# Design review: a minibinder against a Corynebacterium DUF306 protein

The target was a DUF306 domain-containing protein from Corynebacterium.

Target sequence: MRTPVRGTGVVTVLVTSALLLTACGDDDRAPADVTDIRWQVTAVGDASFAAAAQARTWLALGANSFTGSSGCVQFTGTLDWSGSGDSATVTFSDIATRTDGSCIPGDEFNAGQITDLLDDGPLRWTYNDANTLRHLRLWVDGDPSNGISFAG

Starting binder sequence: SYYEEARQALLELRYLYPFIQRYRRNNPAGTPKYRKQVRKFQDLLRAFRRQLQRLQRARGQLSPAARRLLRQAQQQLRKLERLVREMAQ

Folding the sequences together gives this model.
């Protein structure tokens, strides 16, 4: 004869399920228009990269991680998308670099420019695709000239 | 080819001069951020110096056009080194 256990077990399962759904839903904050795209870096700070540098520097932004390259230098790390609208930010952490192969002058310099900007705490961001070219910009909150610009 | 390498180095060194001057104008000297950036400029110029020294050691294999580009790149590098030295003071 079956003896079903009720009450306390059901309440515990419901609480656990709600917590799991909330944690699993954080990927919905990753902006679909900017994730899983190979973003070519066009500028860091207030200076545009030369065309040859732009051809060698890129980031790909995921929901929770990023990868990228500056020629011989490869980047990886963690990112966290937070907030919405005017309060939306992205934070980069656990930024690691690895050098593969031979560098040309500029590869490591551009890597340092990029990684130092990313490591400056929460970045505000905007996205624009009005002219058949997609543009992304990230900047240090409170310091709009301290940013990184992309085309994708 | 040595010609394309010299040409590319010259173009990049010419691009860097206004880039570094703009940084100098727009950022306060003597801050930790400024000093860190000056060190990055120094490291970049050392990398170009190594590249141009390698081309100079191969000078006997360079065409006359490549030698002219190398001389121009060396001149531009010295100009940049003076600028960054001033920024480091």
């Amino acid at each position: 004869m079956r003896t079903p256990v009720r009450g306390t077990g059901v309440v515990t399962v419901l609480v656990t399920s709600a917590l799991l759904l909330t944690a699993c839903g954080d990927d919905d904050r990753a902006p679909a228009d900017v994730t899983d795209i190979r973003w070519q870096v066009t500028a860091v700070g207030d200076a545009s990269f030369a065309a040859a540098a732009q051809a060698r520097t890129w980031l790909a932004l995921g929901a929770n991680s990023f990868t990228g390259s500056s020629g011989c230098v490869q980047f990886t790390g963690t990112l966290d998308w937070s907030g919405s609208g005017d309060s939306a930010t992205v934070t980069f952490s656990d930024i690691a670099t690895r050098t593969d192969g031979s560098c040309i002058p500029g590869d490591e310099f551009n890597a340092g420019q990029i990684t130092d900007l990313l490591d400056d705490g929460p970045l505000r961001w905007t996205y624009n695709d009005a002219n058949t070219l997609r543009h992304l910009r990230l900047w240090v909150d409170g310091d709009p000239s301290n940013g990184i610009s992309f085309a994708g | 080819s040595y010609y394309e390498e010299a040409r590319q180095a010259l173009l990049e060194l010419r691009y860097l001069y206004p880039f570094i001057q703009r940084y100098r104008r727009n950022n306060p000297a003597g801050t930790p951020k400024y000093r860190k950036q000056v060190r990055k400029f120094q490291d970049l110029l050392r990398a170009f110096r190594r590249q141009l020294q390698r081309l100079q050691r191969a000078r006997g294999q360079l065409s006359p056009a490549a030698r002219r580009l190398l001389r121009q790149a060396q001149q531009q590098l010295r100009k940049l080194e003076r600028l960054v030295r001033e920024m480091a003071q």

All structures were computer models, and every effect on binding was predicted from them rather than measured.

## 1. L44I

In the binder's second helix, L44I replaced a leucine that rested against target P105 and F109. The variant ranked far worse than the starting design. It could not be placed reliably on the target. Isoleucine is just as large but branches nearer the backbone, so shape probably mattered here.

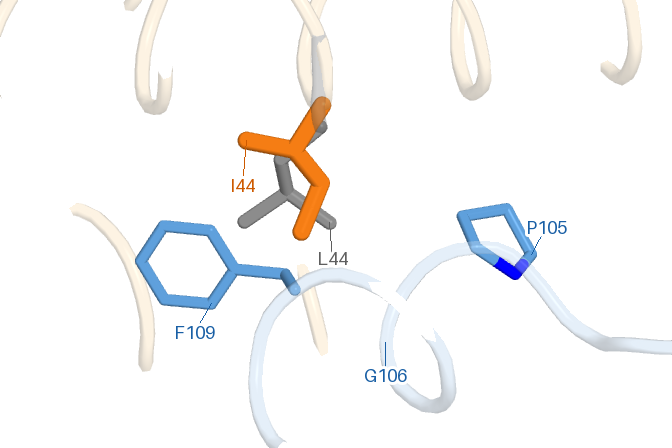
Binder L44I near target P105, G106 and F109, with the old side chain gray, the new one orange and target residues blue. Throughout, dashed lines are the polar contacts of just the one model drawn; a bond that most other predictions lack is treated as absent in the text.

## 2. E12R, Y15K, N26Y and K36D

This variant combined E12R, Y15K, N26Y and K36D. Binder E12 had grazed target A52 and P105, while binder Y15 hydrogen-bonded to the target's S48 backbone and lay against F49 and A50. Binder N26 had hydrogen-bonded to target D46, and binder K36 had formed a salt bridge with target D116.

The combination ranked far worse. No dependable binding arrangement emerged. Losing the aromatic ring or placing an acid near target D116 could have hurt, but no substitution was isolated.

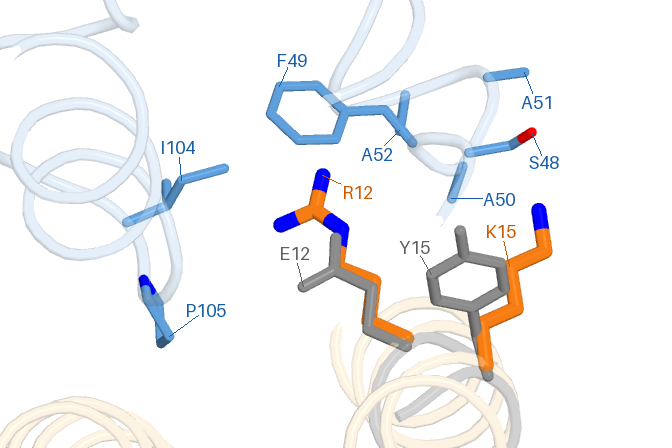
Binder Y15K and E12R, overlaid on the earlier pose, with target S48 to A52, I104 and P105.

## 3. F41E

F41E put an acid in place of a second-helix phenylalanine that touched target F109. The ranking was essentially unchanged, and the starting design was retained. Glutamate still reached F109, and binder F19 gained contact with target Q113, suggesting that position 41 did not require a ring.

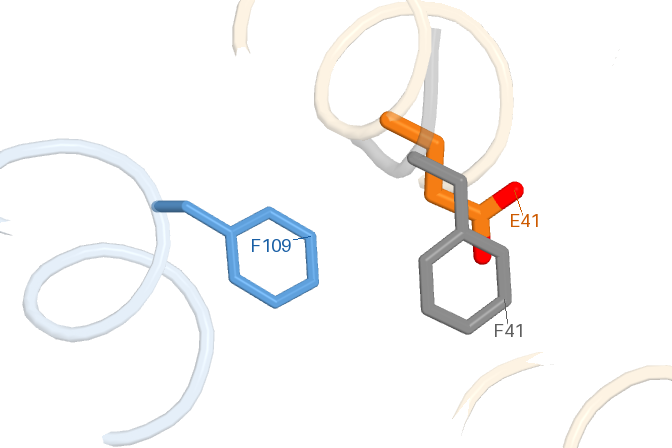
Binder F41E beside target F109.

## 4. A47L

A47L enlarged a second-helix alanine that sat against target P105. This ranked far worse than the start. The modelled complex became uncertain, perhaps because leucine needed more room than the close approach to the proline allowed.

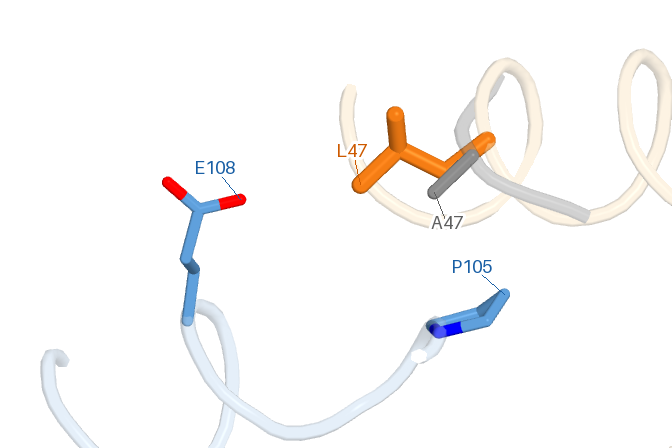
Binder A47L with target P105 and E108.

## 5. A47H

A47H exchanged the same alanine, next to target P105, for a polar ring. It too ranked far worse. The binder had no trustworthy placement, and the similar results for histidine and leucine pointed to bulk more than polarity.

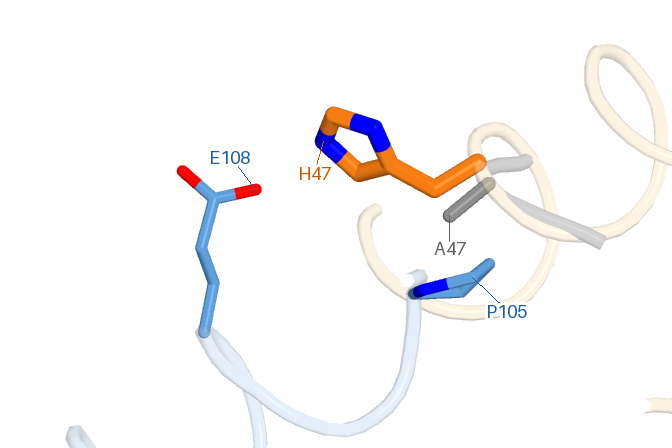
Binder A47H with target P105 and E108.

## 6. F19Y

In the first helix, F19Y added a hydroxyl to a ring that contacted target A47 and F109. The variant ranked better and became the best design so far. Tyrosine kept the contact with target A47, but no longer steadily touched F109 and made no new hydrogen bond. The contacts did not explain the gain.

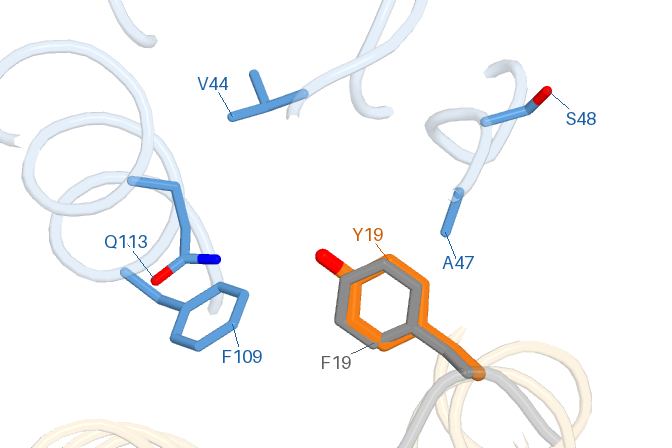
Binder F19Y among target V44, A47, S48, F109 and Q113.

## 7. P18R

P18R replaced a first-helix proline that had no persistent contact with the target. The result ranked worse than the F19Y design. Arginine found no lasting partner either. Although removing proline often stabilizes a helix, that did not improve the ranking here, for reasons the contacts left unclear.

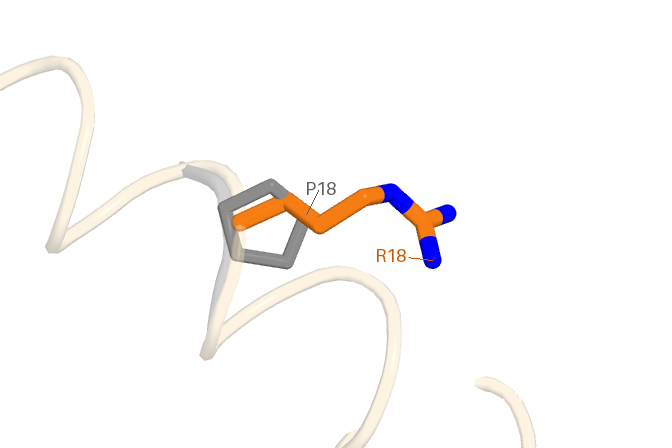
Binder P18R, with no target residue near enough to draw.

## 8. L44E

L44E introduced a negative charge where the binder's leucine met target P105 and F109. The ranking was far worse, and the binder's position on the target was unresolved. Burying a carboxylate against these nonpolar rings would probably cost it water without offering a compensating partner.

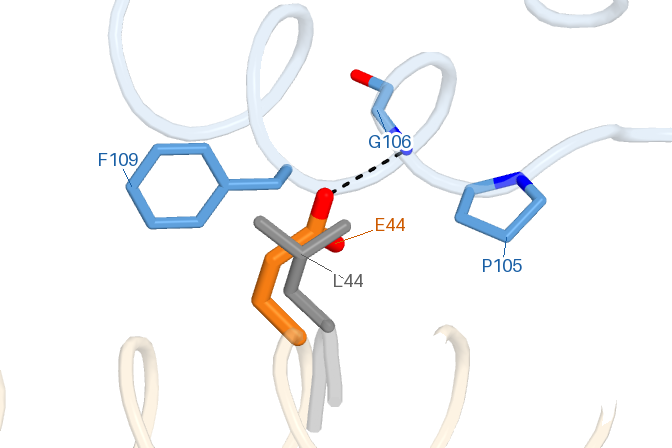
Binder L44E near target P105, G106 and F109.

## 9. E12R, K40M, L44Y and A47I

E12R, K40M, L44Y and A47I were made together. Binder E12 had lightly brushed target A52, I104 and P105, and binder K40 had lain along target F109 while pairing with D116. Binder L44 had touched target P105 and F109, with binder A47 also against P105.

This variant ranked far worse. It yielded no convincing complex. The earlier results at positions 44 and 47 made those substitutions plausible causes, though the lost salt bridge could also have contributed.

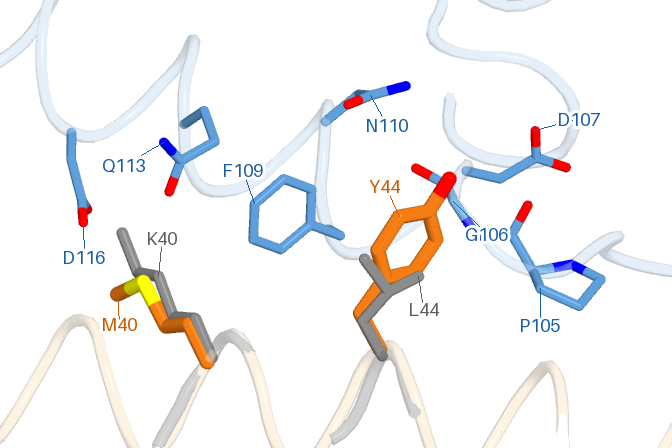
Binder L44Y and K40M, overlaid on the earlier pose, with target residues including P105, F109, Q113 and D116.

## 10. K40F

K40F changed only the second-helix lysine that contacted target F109 and formed a salt bridge with D116. It ranked far worse than the best design so far. No reliable docking arrangement was found. Lysine likely suited this site by offering both a flexible hydrocarbon stem and a charged tip, whereas phenylalanine is rigid and neutral.

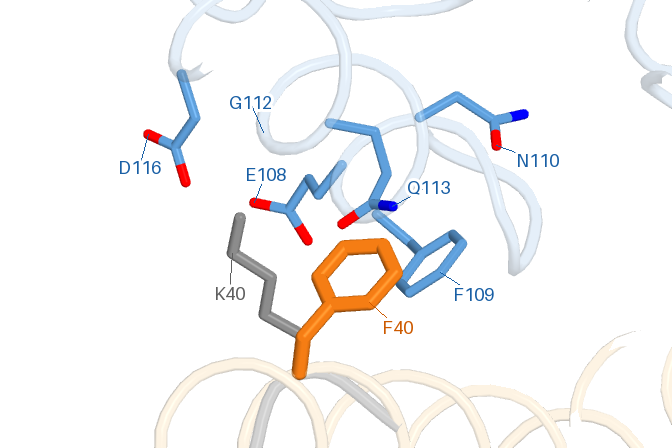
Binder K40F, overlaid on the earlier pose, with target residues including F109, G112, Q113 and D116.

## 11. A47M

A47M lengthened the binder alanine facing target P105. The variant ranked worse. Methionine did maintain the P105 contact, and its flexibility may have made it less disruptive than leucine or histidine, but alanine remained preferred.

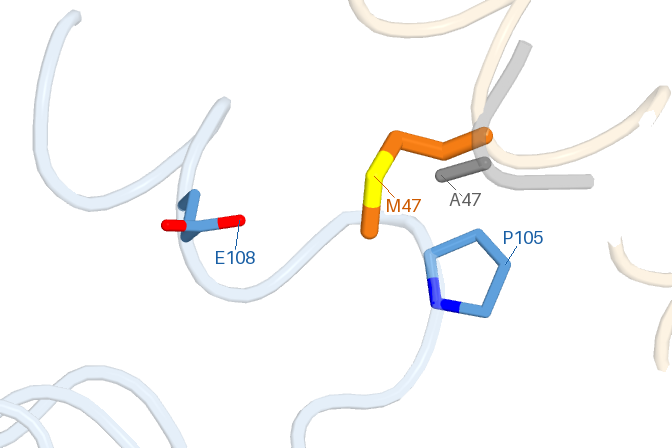
Binder A47M with target P105 and E108.

## 12. L16Y

L16Y replaced a first-helix leucine that lacked a consistent target contact. It ranked better and was carried forward with F19Y. The new tyrosine reached target F109, probably helping by covering more of the aromatic side chain that the second helix already engaged.

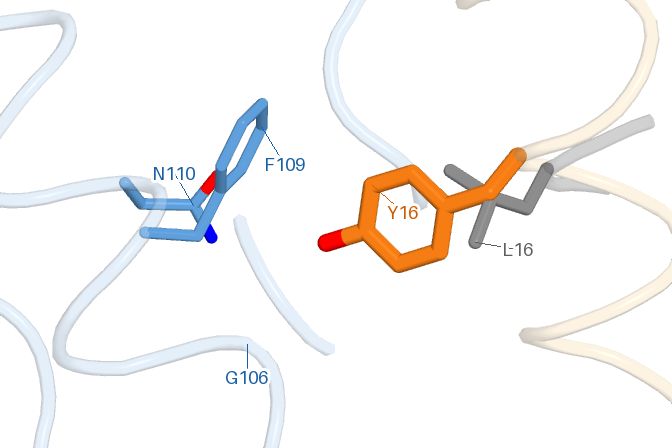
Binder L16Y near target G106, F109 and N110.

## 13. N26R

N26R altered a first-helix asparagine that hydrogen-bonded to target D46. The variant ranked about level with the best design so far and was not kept. Arginine formed a salt bridge with D46, so either kind of polar pairing appeared adequate.

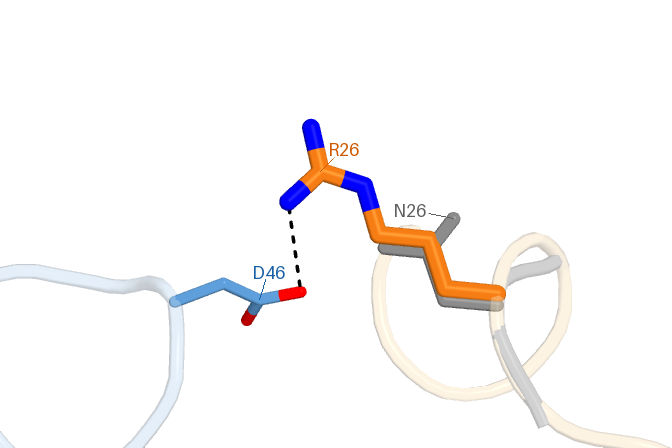
Binder N26R beside target D46.

## 14. A6V, E12D, P18R and Y19R

The first helix received A6V, E12D, P18R and Y19R. Binder A6 and P18 had no regular target partners, while E12 skimmed target A52 and I104. In the L16Y background, binder Y19 touched target A47 and F109.

The variant ranked better, and all four substitutions were carried forward. Binder R19 stayed against target A47 and hydrogen-bonded to N110, while binder Y16 gained contact with target G106. Binder V6 and R18 had no steady partners, and D12 only grazed target I104. The new hydrogen bond was a plausible contributor, but the gain could not be assigned to one substitution. P18R had ranked worse alone, so its retention did not show that it helped.

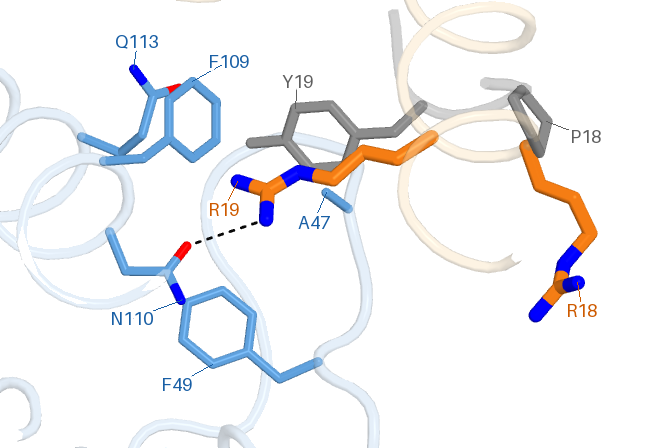
Binder Y19R and P18R with target A47, F49, F109, N110 and Q113.

## 15. Y16A

Y16A removed the binder ring lying against target G106 and F109. The design ranked far worse. Alanine still touched F109, but the binder shifted: its L11, D12 and Y15 picked up target A50, G106 and A47, respectively. Binder Y15 lost its hold on target S48 and A50, and binder R19 left target A47. The ring at position 16 therefore seemed to help position the whole first helix.

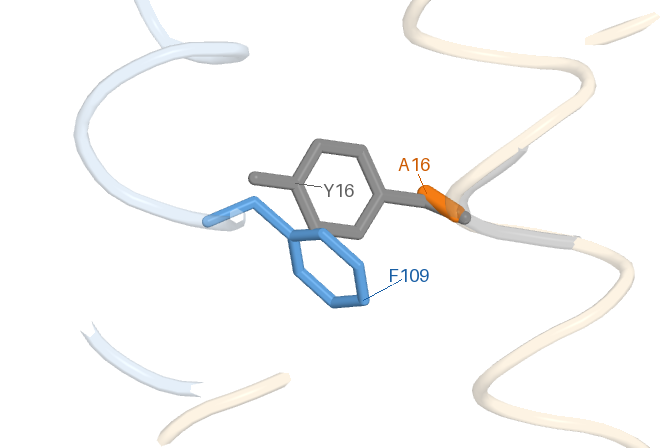
Binder Y16A beside target F109, with the old binder overlaid on the new pose.

## 16. Y15F

Y15F deleted the hydroxyl of a tyrosine that hydrogen-bonded to the target's S48 backbone and touched A50. This ranked worse. Phenylalanine contacted target F49 and A50 but could not make that bond. Binder Y16 also lost target G106, binder R19 its hydrogen bond to target N110, and binder R22 its contact with target D46. The hydroxyl may have kept these neighbours aligned.

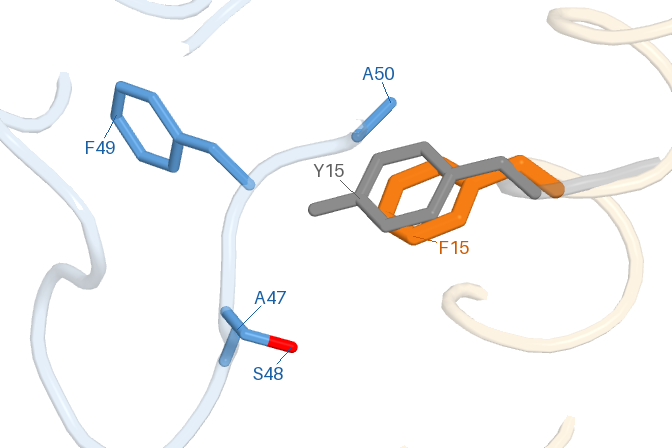
Binder Y15F alongside target A47, S48, F49 and A50.

## 17. Q8R, N26T, K40Q and F48M

Q8R, N26T, K40Q and F48M spanned both interface helices. Binder Q8 had made marginal contact with target A52, and binder N26 had hydrogen-bonded to target D46. Binder K40 had engaged target F109 and D116, while binder F48 rested on target P105.

Together they ranked far worse. Binder R8 and T26 made no sustained contacts, though M48 still met target P105. Binder Q40 kept target F109 and traded the salt bridge for hydrogen bonds to Q113 and D116. Elsewhere, binder R19 switched its hydrogen bond from target N110 to Q113, and binder Y15 and Y16 lost target A50 and G106, respectively. The missing charge and altered first-helix contacts may both have mattered, but their effects could not be separated.

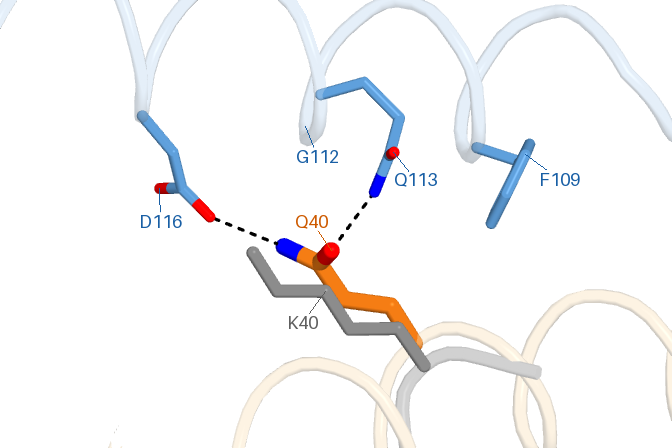
Binder K40Q with target F109, G112, Q113 and D116.

## 18. K36N

K36N neutralized a second-helix lysine that formed a salt bridge with target D116. The ranking stayed about the same, and lysine was retained. Asparagine made no stable contact, and binder N26 lost its hydrogen bond to target D46. The salt bridge seemed dispensable, possibly because binder K40 also paired with D116.

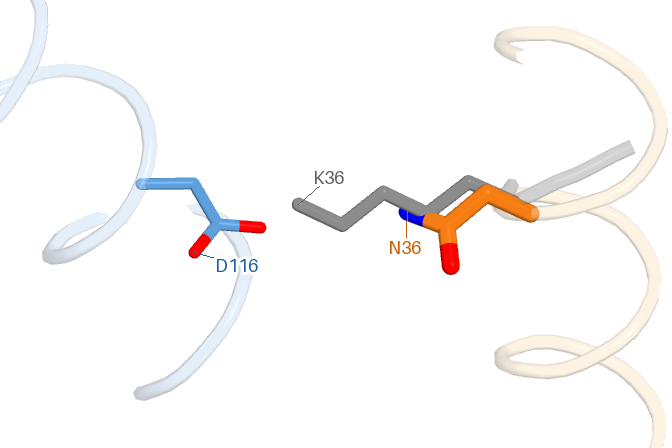
Binder K36N beside target D116.

## The resulting design

Variant 14 was the best overall, differing from the start by A6V, E12D, L16Y, P18R and F19R (by way of F19Y). It ranked far better than the starting design, and its interface was predicted with confidence.

Final binder sequence: SYYEEVRQALLDLRYYYRRIQRYRRNNPAGTPKYRKQVRKFQDLLRAFRRQLQRLQRARGQLSPAARRLLRQAQQQLRKLERLVREMAQ

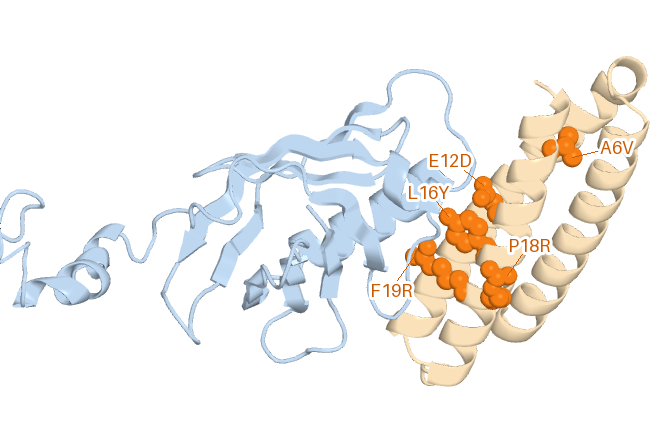
The final complex, with the target pale blue, the binder pale orange and side chains that differ from the start as orange spheres.

## What this target wants from a binder

The predictions favored closely fitted nonpolar contacts around target P105 and F109. On the binder's second helix, that meant leucine at 44, a small alanine at 47, and lysine at 40 to span target F109 and D116. Binder F48 and Q51 also touched target P105, and binder Q37 hydrogen-bonded to target Q113, but none was tested alone.

On the first helix, they favored tyrosine at 16 against target G106 and F109, and tyrosine at 15 with its hydroxyl on the target's S48 backbone. Arginine at 19 reached target A47 and N110, although its benefit was never isolated. Binder positions 26, 36 and 41 each tolerated a single substitution.

The predictions argued against adding bulk at binder position 47, putting isoleucine or an acid at 44, replacing lysine with a neutral residue at 40, trimming the ring at 16 to alanine, or removing the hydroxyl at 15.